The target was a bacterial copper metallochaperone, an analog of Cox17: MKKITLNLVLSLLSLVFATQINAVTHDHEGQYDMETISVDNPWVRSAPPNAPILGAFMEISNHSDGNIKLLSANTKDYKRLELHKTVFQGGMMKMIKQDFMSIPAHSKLTLKPGSWHIMMIQPKKVPREGDSVVIKLVFDNGLSKTIHAKVRKGRAMDSKKMMHHQH

The starting design was an 86-residue minibinder: MKTIEEAKEEYREILKGYVEKVERLLEESKDPELYREMKEILRDQREYVRRFMNGEHDDEDDVEDVLEYYFDFLIFIVKELEKGLQ

Backbone model:
């Protein structure tokens, strides 16, 4: 039996492989840009064995002099990843899909429960606590970052933030 | 200061509002295949939460994680359903 068929309702398949002019940057084997963009404490909240979605969280730092936008995230064995912000609006929490996330020059963006996050949708297999999920982040400056997010439980304090943000 | 039982009751009330919204949106869609599929998914997720709400798991942190997951799940489902009704 198919895991989730929300796709039938949401017919929102935008595989944008076309027309990405690869930033034909001067890529060397083994070279990566740890000085322009860094990612700290990447993690995925553990979820039940049949969970249709999982959240990914991290801190993204922009060390450059210009604004940088996170455009997309990709992970093997998931139908899609979406960039989201959760906000309180109209008496309820809402998730708003974002086309990108801006990280201003010399600042960082925190992805955390109840706020900015990456939603990982329809896993082929739900990862278990202790597993590592490989996520590729693609930015508008032609760079990408591959990160290894640890699957773990949220802490009780993090869970209580959700309850306290009902205002 | 808040007991586990007080937290469960608070979550139950909040979650009820989201469940009711999901049900309304499903009814508005008038798509019987979507309703059938969503009903199965909702049942599976609710049973998982029920086990933890009823103490069938000894880890108190697991209860809060399960409730927070279900909350995020319902919020996400509302988003997807509202998008599909545009």
């Amino acid at each position: 039996m198919k895991k989730i068929t929300l796709n039938l309702v949401l017919s929102l398949l935008s595989l944008v492989f076309a027309t990405q002019i690869n930033a034909v940057t001067h890529d060397h084997e083994g070279q990566y840009d740890m000085e322009t963009i860094s990612v700290d404490n990447p993690w995925v909240r553990s979820a039940p064995p049949n969970a249709p979605i999982l959240g990914a969280f991290m801190e993204i730092s922009n060390h450059s002099d210009g604004n940088i936008k996170l455009l997309s995230a990709n992970t093997k064995d998931y139908k899609r990843l979406e960039l989201h912000k959760t906000v309180f609006q109209g008496g309820m929490m809402k998730m708003i899909k974002q086309d990108f996330m801006s990280i201003p020059a010399h600042s960082k963006l925190t992805l955390k429960p109840g706020s900015w996050h990456i939603m990982m949708i329809q896993p082929k297999k739900v990862p278990r606590e202790g597993d590592s999920v490989v996520i590729k982040l693609v930015f508008d400056n032609g760079l990408s970052k591959t990160i290894h997010a640890k699957v773990r439980k949220g802490r009780a304090m993090d869970s209580k933030k959700m309850m306290h943000h009902q205002h | 200061m808040k007991t586990i039982e007080e937290a469960k009751e608070e979550y139950r009330e909040i979650l009820k509002g989201y469940v009711e919204k999901v049900e309304r949106l499903l009814e508005e869609s008038k798509d019987p295949e979507l309703y059938r599929e969503m009903k199965e998914i909702l049942r599976d997720q609710r049973e998982y939460v029920r086990r933890f709400m009823n103490g069938e798991h000894d880890d108190e942190d697991d209860v809060e994680d399960v409730l927070e997951y279900y909350f995020d799940f319902l919020i996400f489902i509302v988003k997807e359903l509202e998008k599909g009704l545009q």

The target site combined a proline-rich loop (Ala47 to Pro52) with a largely nonpolar strand surface that included Ile53, His84, Met92, Met93, Met95 and Ile121. Arg45, Arg80, Glu82, Lys153 and Arg155 added charge. Binder helix 3 made most of the contacts, while helix 2 met the loop and helix 1 reached target Met92 and Met93. All structures and binding outcomes described here were computed rather than measured.

## Variant 1: E10A and F76A

Binder Glu10 (helix 1) grazed target Met163, while Phe76 (helix 3) rested on target Ile53, His84, Met95, Met119 and Ile121. Predicted binding under E10A and F76A was impaired relative to the start, which remained the working design. Ala76 reached only the two methionines in its patch. Since position 10 kept its marginal contact, lost packing at 76 was the likelier cause.

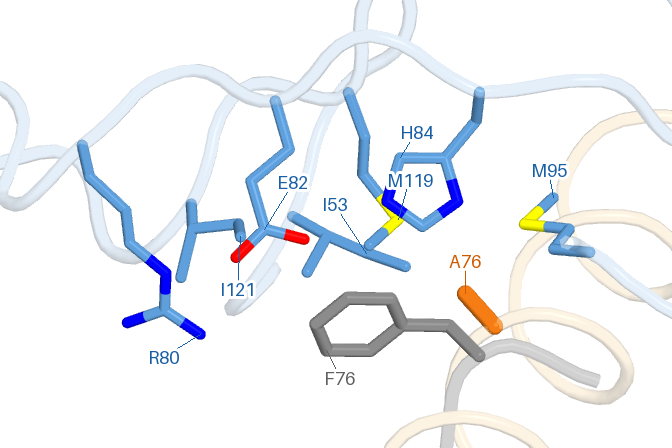
F76A, with the old side chain in gray, the new one in orange and target residues, including Ile53, His84, Met95 and Ile121, in blue. Dashes in these pictures mark polar contacts in a single prediction; the description keeps to bonds found in a majority of the models.

## Variant 2: Y11Q and Y69Q

Binder Tyr11 (helix 1) brushed target Met163, and Tyr69 (helix 3) lay against target Ala47, Pro48 and Ala51. With Y11Q and Y69Q, modelled binding was sharply down. The binder shifted, Gln11 made no lasting contact, and Gln69 instead met target Arg45 and the Ser46 backbone. An amide probably replaced the ring poorly against the nonpolar loop, although Y11Q may have contributed.

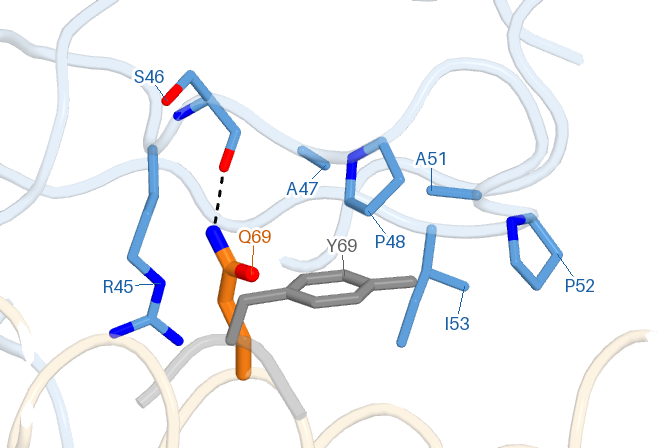
Y69Q beside target Arg45, Ser46, Ala47, Pro48 and Ala51.

## Variant 3: Y48R and D59E

Binder Tyr48 (helix 2) covered target Pro48 and Pro49, and loop residue Asp59 formed a salt bridge with target Lys153. The Y48R and D59E substitutions reduced predicted affinity. In an altered pose, Arg48 hardly reached Pro48 and Glu59 lacked the bridge. Either loss could have mattered, since aromatic rings suit prolines and salt bridges depend on geometry as well as charge.

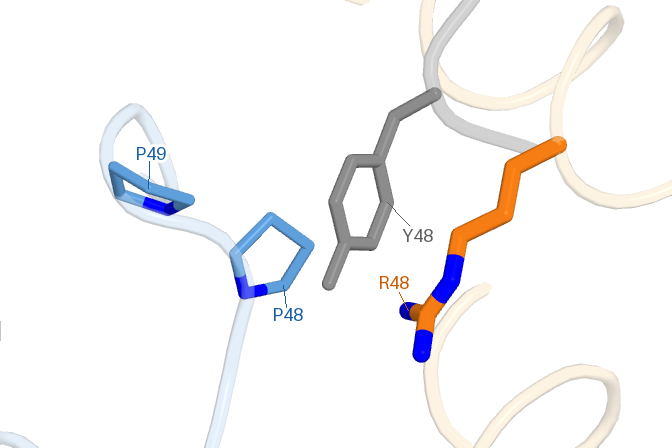
Y48R beside target Pro48 and Pro49.

## Variant 4: Y48W and D72T

Binder Tyr48 lay on target Pro48 and Pro49, and Asp72 (helix 3) on target Met95. The Y48W and D72T form was predicted to perform worse than the working design. Trp48 retained only Pro48, and Thr72 still met Met95. The binder moved, gaining loop contacts but parting its Phe76 from target His84, so the edits may have seated it less well on the strands.

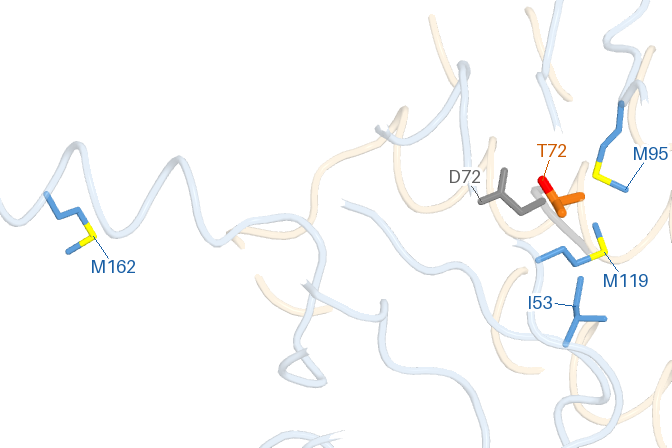
D72T near target Ile53, Met95 and Met119.

## Variant 5: F71N and E80Q

On binder helix 3, Phe71 contacted target Met93, and Glu80 paired with target Arg80 close to the like charge of target Glu82. F71N and E80Q produced looser computed binding. The pose changed, Asn71 only skimmed Met93, and Gln80 held no stable contact. Losing the salt bridge was a plausible cause, though the edits were not separated.

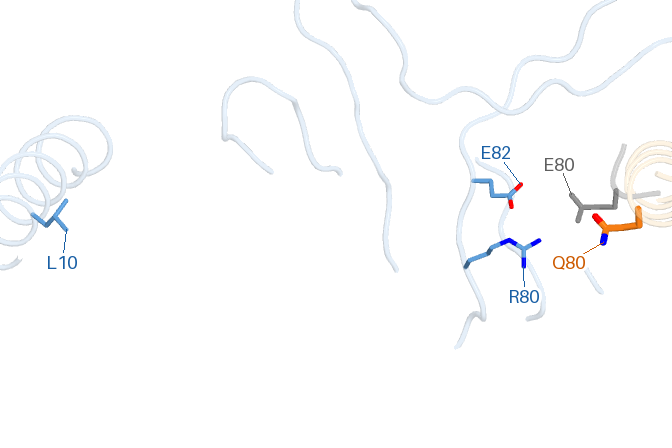
E80Q near target Arg80 and Glu82.

## Variant 6: E40L and D72A

Binder Glu40 (helix 2) had no persistent target contact, while Asp72 leaned on target Met95. Modelled binding under E40L and D72A was impaired. Leu40 stayed unengaged and Ala72 kept Met95, but the binder settled differently and its Phe76 left target His84 and Met95. Asp72 may have helped to position helix 3.

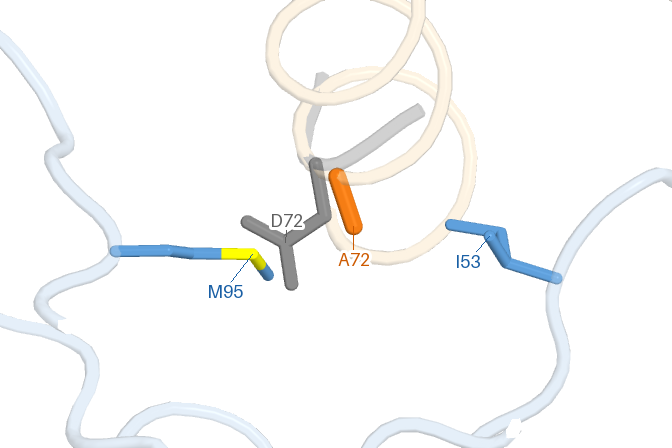
D72A near target Ile53 and Met95, with the old binder superimposed on the new pose.

## Variant 7: I14Q

Binder Ile14 (helix 1) made no regular contact with the target. With I14Q, predicted binding was essentially flat, and the edit was not kept. Gln14 was likewise unengaged, although the pose moved and binder Tyr18 gained packing against target Met93. The position appeared to tolerate a polar side chain.

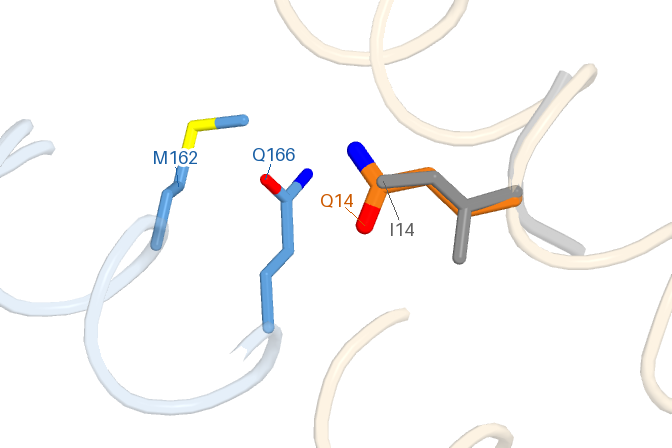
I14Q with target Met162 and Gln166.

## Variant 8: Y69F and F76Y

Binder Tyr69 lay on the target loop, and Phe76 on the strand patch around target Ile53. The Y69F and F76Y substitutions reduced expected affinity. Phe69 kept the loop contacts, but Tyr76 lost target Met95 and Met119, and in the shifted pose binder Glu80 parted from target Arg80. A hydroxyl may have suited the largely nonpolar patch poorly, though removing one at 69 could also have mattered.

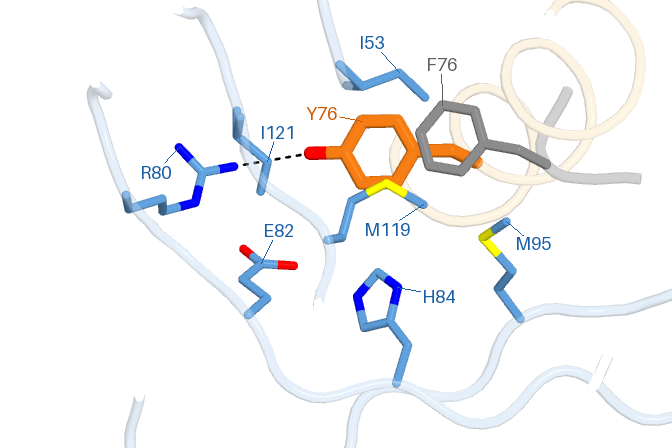
F76Y among target Ile53, His84, Met95, Met119 and Ile121.

## Variant 9: Y48F and E68Q

Binder Tyr48 touched target Pro48 and Pro49, while Glu68 (helix 3) paired with target Arg45 and hydrogen-bonded to target Ser159. The Y48F and E68Q form was predicted to perform on a par with the working design and was not adopted. Phe48 retained Pro48, and Gln68 only brushed Arg45. Neither the hydroxyl nor the charge seemed essential.

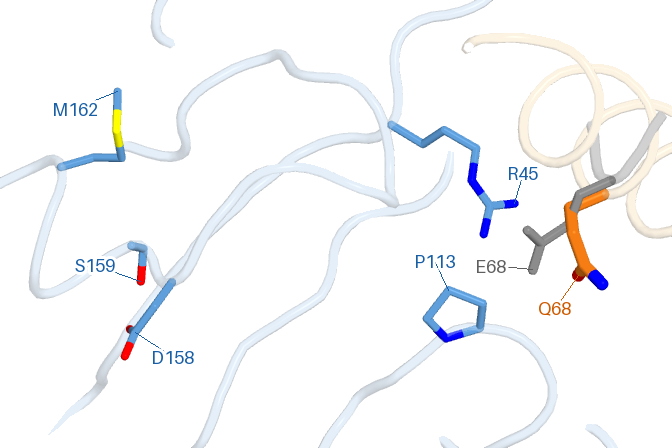
E68Q near target Arg45 and Ser159.

## Variant 10: F71R

Binder Phe71 sat against target Met93. F71R produced tighter predicted binding and entered the working design. Arg71 itself scarcely touched Met93, so its own contacts did not explain the gain. The benefit may have been indirect: binder Gln45 gained a hydrogen bond to the target Asn50 backbone and packing against Pro52, and binder Glu64 formed a salt bridge with target Arg155.

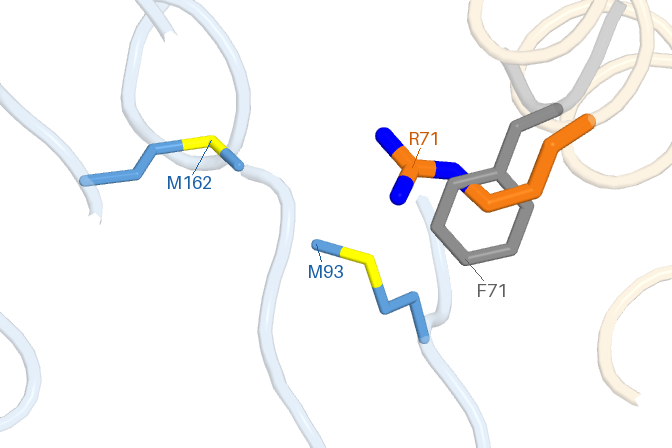
F71R near target Met93 and Met162.

## Variant 11: A7I and F73V

Binder Ala7 (helix 1) had no stable target contact, and Phe73 (helix 3) rested on target Pro52. Computed binding under A7I and F73V was improved, and both edits were carried forward. Ile7 remained outside the interface, while Val73 met target Pro52 and Ile53. The compact, branched side chain may have fitted better, although binder Tyr48 and Phe76 lost some packing and a contribution from Ile7 was not excluded.

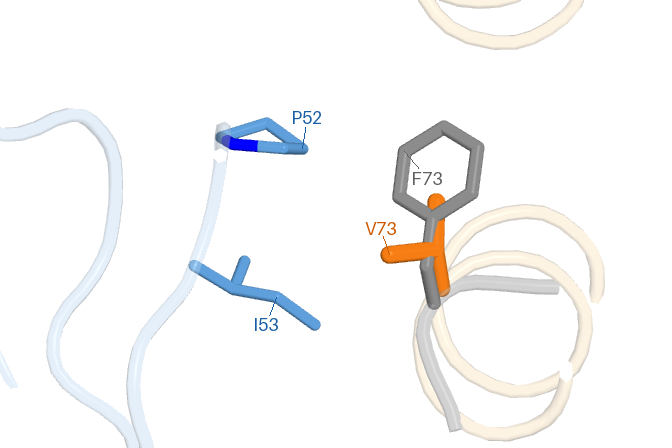
F73V against target Pro52 and Ile53.

## Variant 12: E80K

Binder Glu80 formed a salt bridge with target Arg80 while lying near target Glu82. With E80K, predicted binding was far down against the working design. Lys80 put a positive charge beside Arg80, the pose changed, and binder Gln45 lost target Asn50 and Pro52. This single edit suggested that pairing with Arg80 outweighed any repulsion from Glu82, consistent with the E80Q variant.

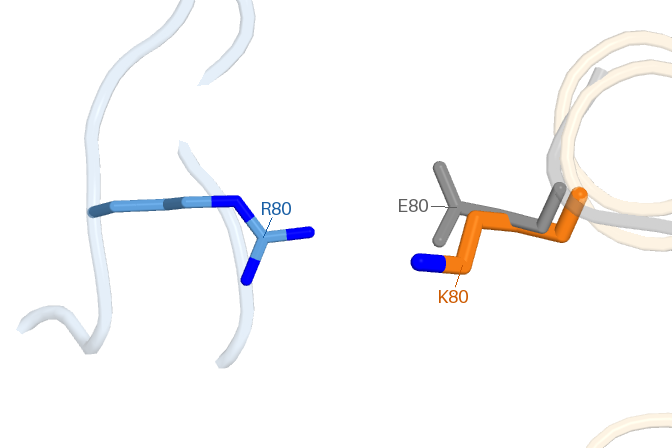
E80K beside target Arg80.

## Variant 13: E60P and D65L

Binder Glu60, at the start of helix 3, had no lasting target contact. Asp65 by now made a salt bridge and a backbone hydrogen bond to target Arg45, and also bonded to the target Gly154 backbone. The E60P and D65L substitutions enhanced predicted affinity and joined the working design. Leu65 lay against target Lys153 and Arg155, and binder Asp44, Tyr48 and Tyr69 gained loop contacts, although the Glu64 salt bridge was lost. Leucine may have suited the aliphatic stems of those basic residues, while Pro60, still unengaged, may have steadied the helix start.

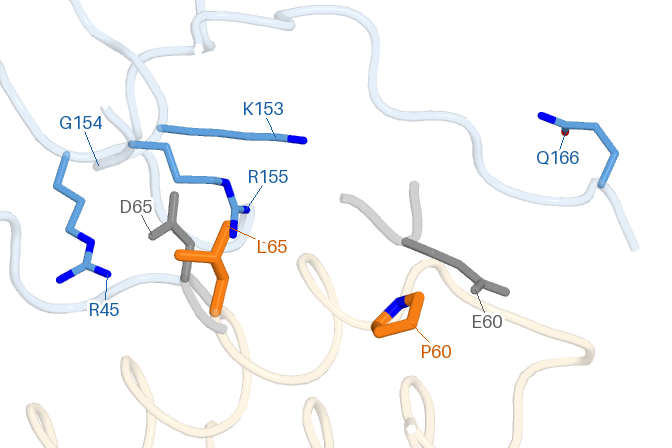
D65L and E60P with target Arg45, Lys153, Gly154 and Arg155.

## Variant 14: D58V and K79M

Binder loop residue Asp58 was unengaged. Binder Lys79 (helix 3) paired with target Glu82 and lay along target His84 and Met95, near Arg80. The D58V and K79M form was modelled as comparable to the working design and was not kept. Val58 found no partner, Met79 preserved the packing, and binder Lys83 took over the bridge to Glu82, possibly compensating for the lost charge.

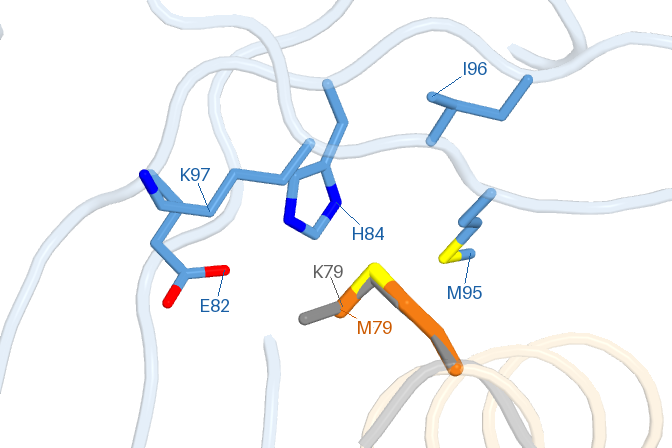
K79M beside target Glu82, His84 and Met95.

## Variant 15: D72S and V73A

Binder Asp72 now only grazed target Ile53 and Met95, while Val73 sat against target Pro52 and Ile53. D72S and V73A produced much looser predicted binding. Ser72 remained marginal, Ala73 lost Ile53, and binder Tyr69 exchanged target Ala51 and Pro52 for Arg45 and Ser46. Alanine was probably too small to sustain this cluster, although every variant that replaced Asp72 had also fared worse.

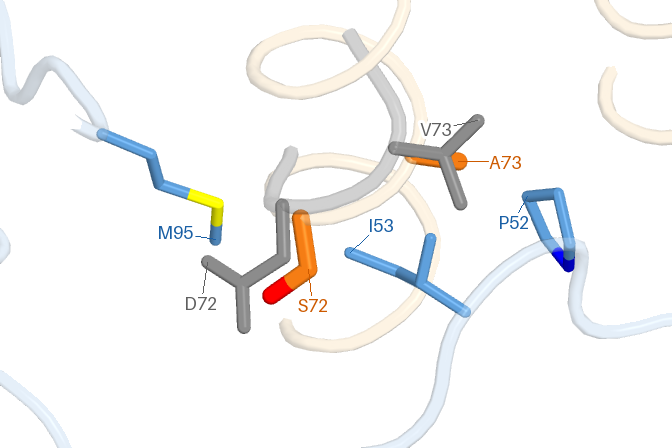
V73A and D72S near target Pro52, Ile53 and Met95.

## Variant 16: G17R and D61N

Binder Gly17 (helix 1) lightly touched target Met92, and Asp61 (helix 3) paired with target Arg155. Expected binding under G17R and D61N was preserved, and the working design stayed unchanged. Arg17 and Asn61 hydrogen-bonded to the target backbone at Gly91 and Ala156, respectively, perhaps offsetting the lost salt bridge.

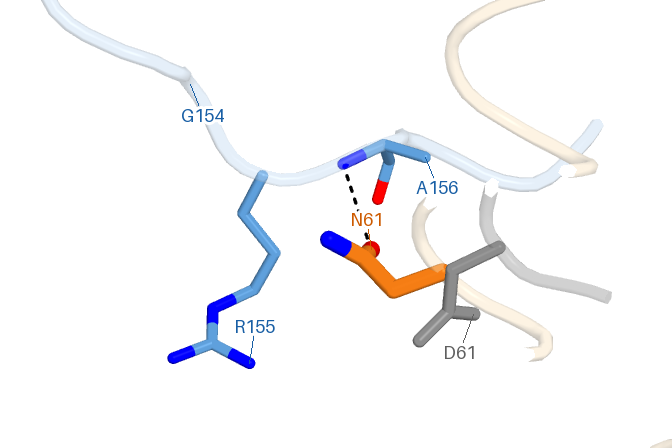
D61N beside target Gly154, Arg155 and Ala156.

## Variant 17: F76V and K83D

Binder Phe76 contacted target Ile53 and Ile121, while Lys83, further along helix 3, had no regular partner. With F76V and K83D, computed binding was down. Val76 met target Ile53, Met95 and Met119 but not Ile121, and Asp83 was unengaged. Valine probably lacked the ring's reach, as alanine had, though the charge reversal could have contributed.

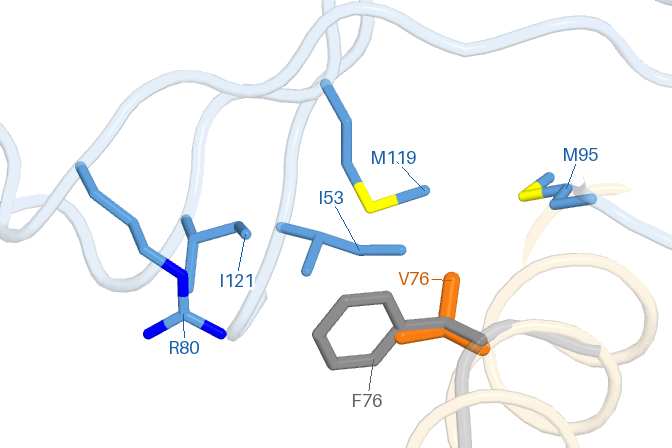
F76V among target Ile53, Met95, Met119 and Ile121.

## Variant 18: K79Y

Binder Lys79 bridged to target Glu82 and lay on target His84 and Met95. The K79Y substitution was roughly neutral for predicted affinity and was not adopted. Tyr79 kept that packing, added target Lys97 and hydrogen-bonded to Glu82 and His84, while binder Lys83 again paired with Glu82. As with methionine, the new arrangement seemed only to replace what lysine had supplied.

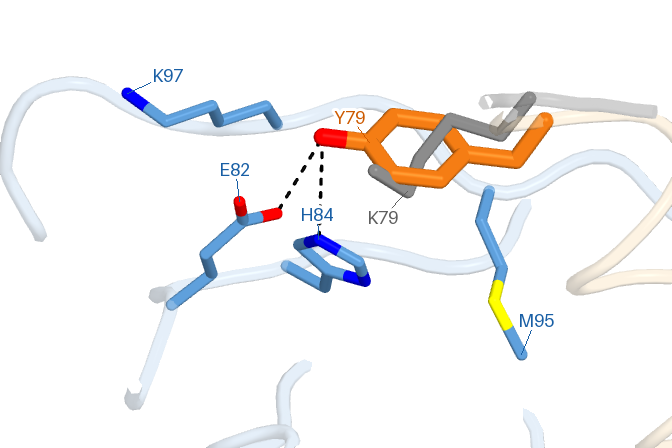
K79Y beside target Glu82, His84, Met95 and Lys97.

## Final design and target preferences

The best design carried A7I, E60P, D65L, F71R and F73V: MKTIEEIKEEYREILKGYVEKVERLLEESKDPELYREMKEILRDQREYVRRFMNGEHDDPDDVELVLEYYRDVLIFIVKELEKGLQ

It was predicted to bind far better than the start, and its interface was modelled with confidence.

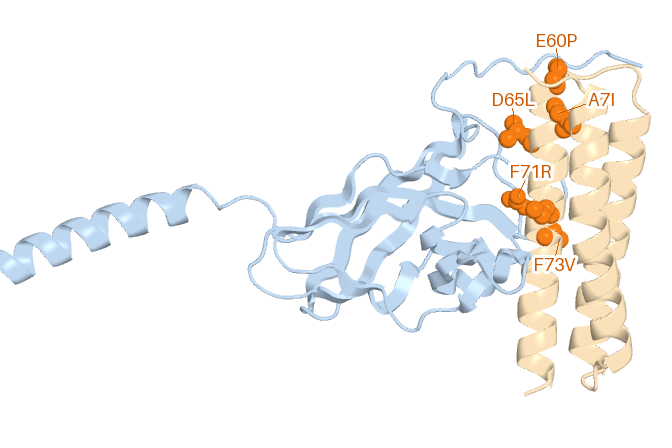
The final complex, with the target in pale blue, the binder in pale orange and side chains that differ from the start as orange spheres.

The predictions favored a binder whose helix 3 presented closely fitted, largely nonpolar side chains: tyrosine at 69 on the target's proline-rich loop, valine at 73 against target Pro52 and Ile53, phenylalanine at 76 against target Ile53 and Ile121, and leucine at 65 along target Lys153 and Arg155. Tyrosine or phenylalanine at binder position 48 covered target Pro48. These preferences came from paired edits and were less certain than those for glutamate at 80, opposite target Arg80, and arginine over phenylalanine at 71. Binder position 79 accepted lysine, methionine or tyrosine, each long enough to lie across target His84 and Met95. Binder Tyr18, Gln45, Asp62 and Ile75 also formed part of the interface but were never varied.

The predictions most clearly disfavored a positive charge at binder position 80. They also went against variants with glutamine at 80, glutamine or phenylalanine at 69, alanine at 73, a smaller or hydroxylated residue at 76, arginine or tryptophan at 48, or a small neutral replacement for Asp72.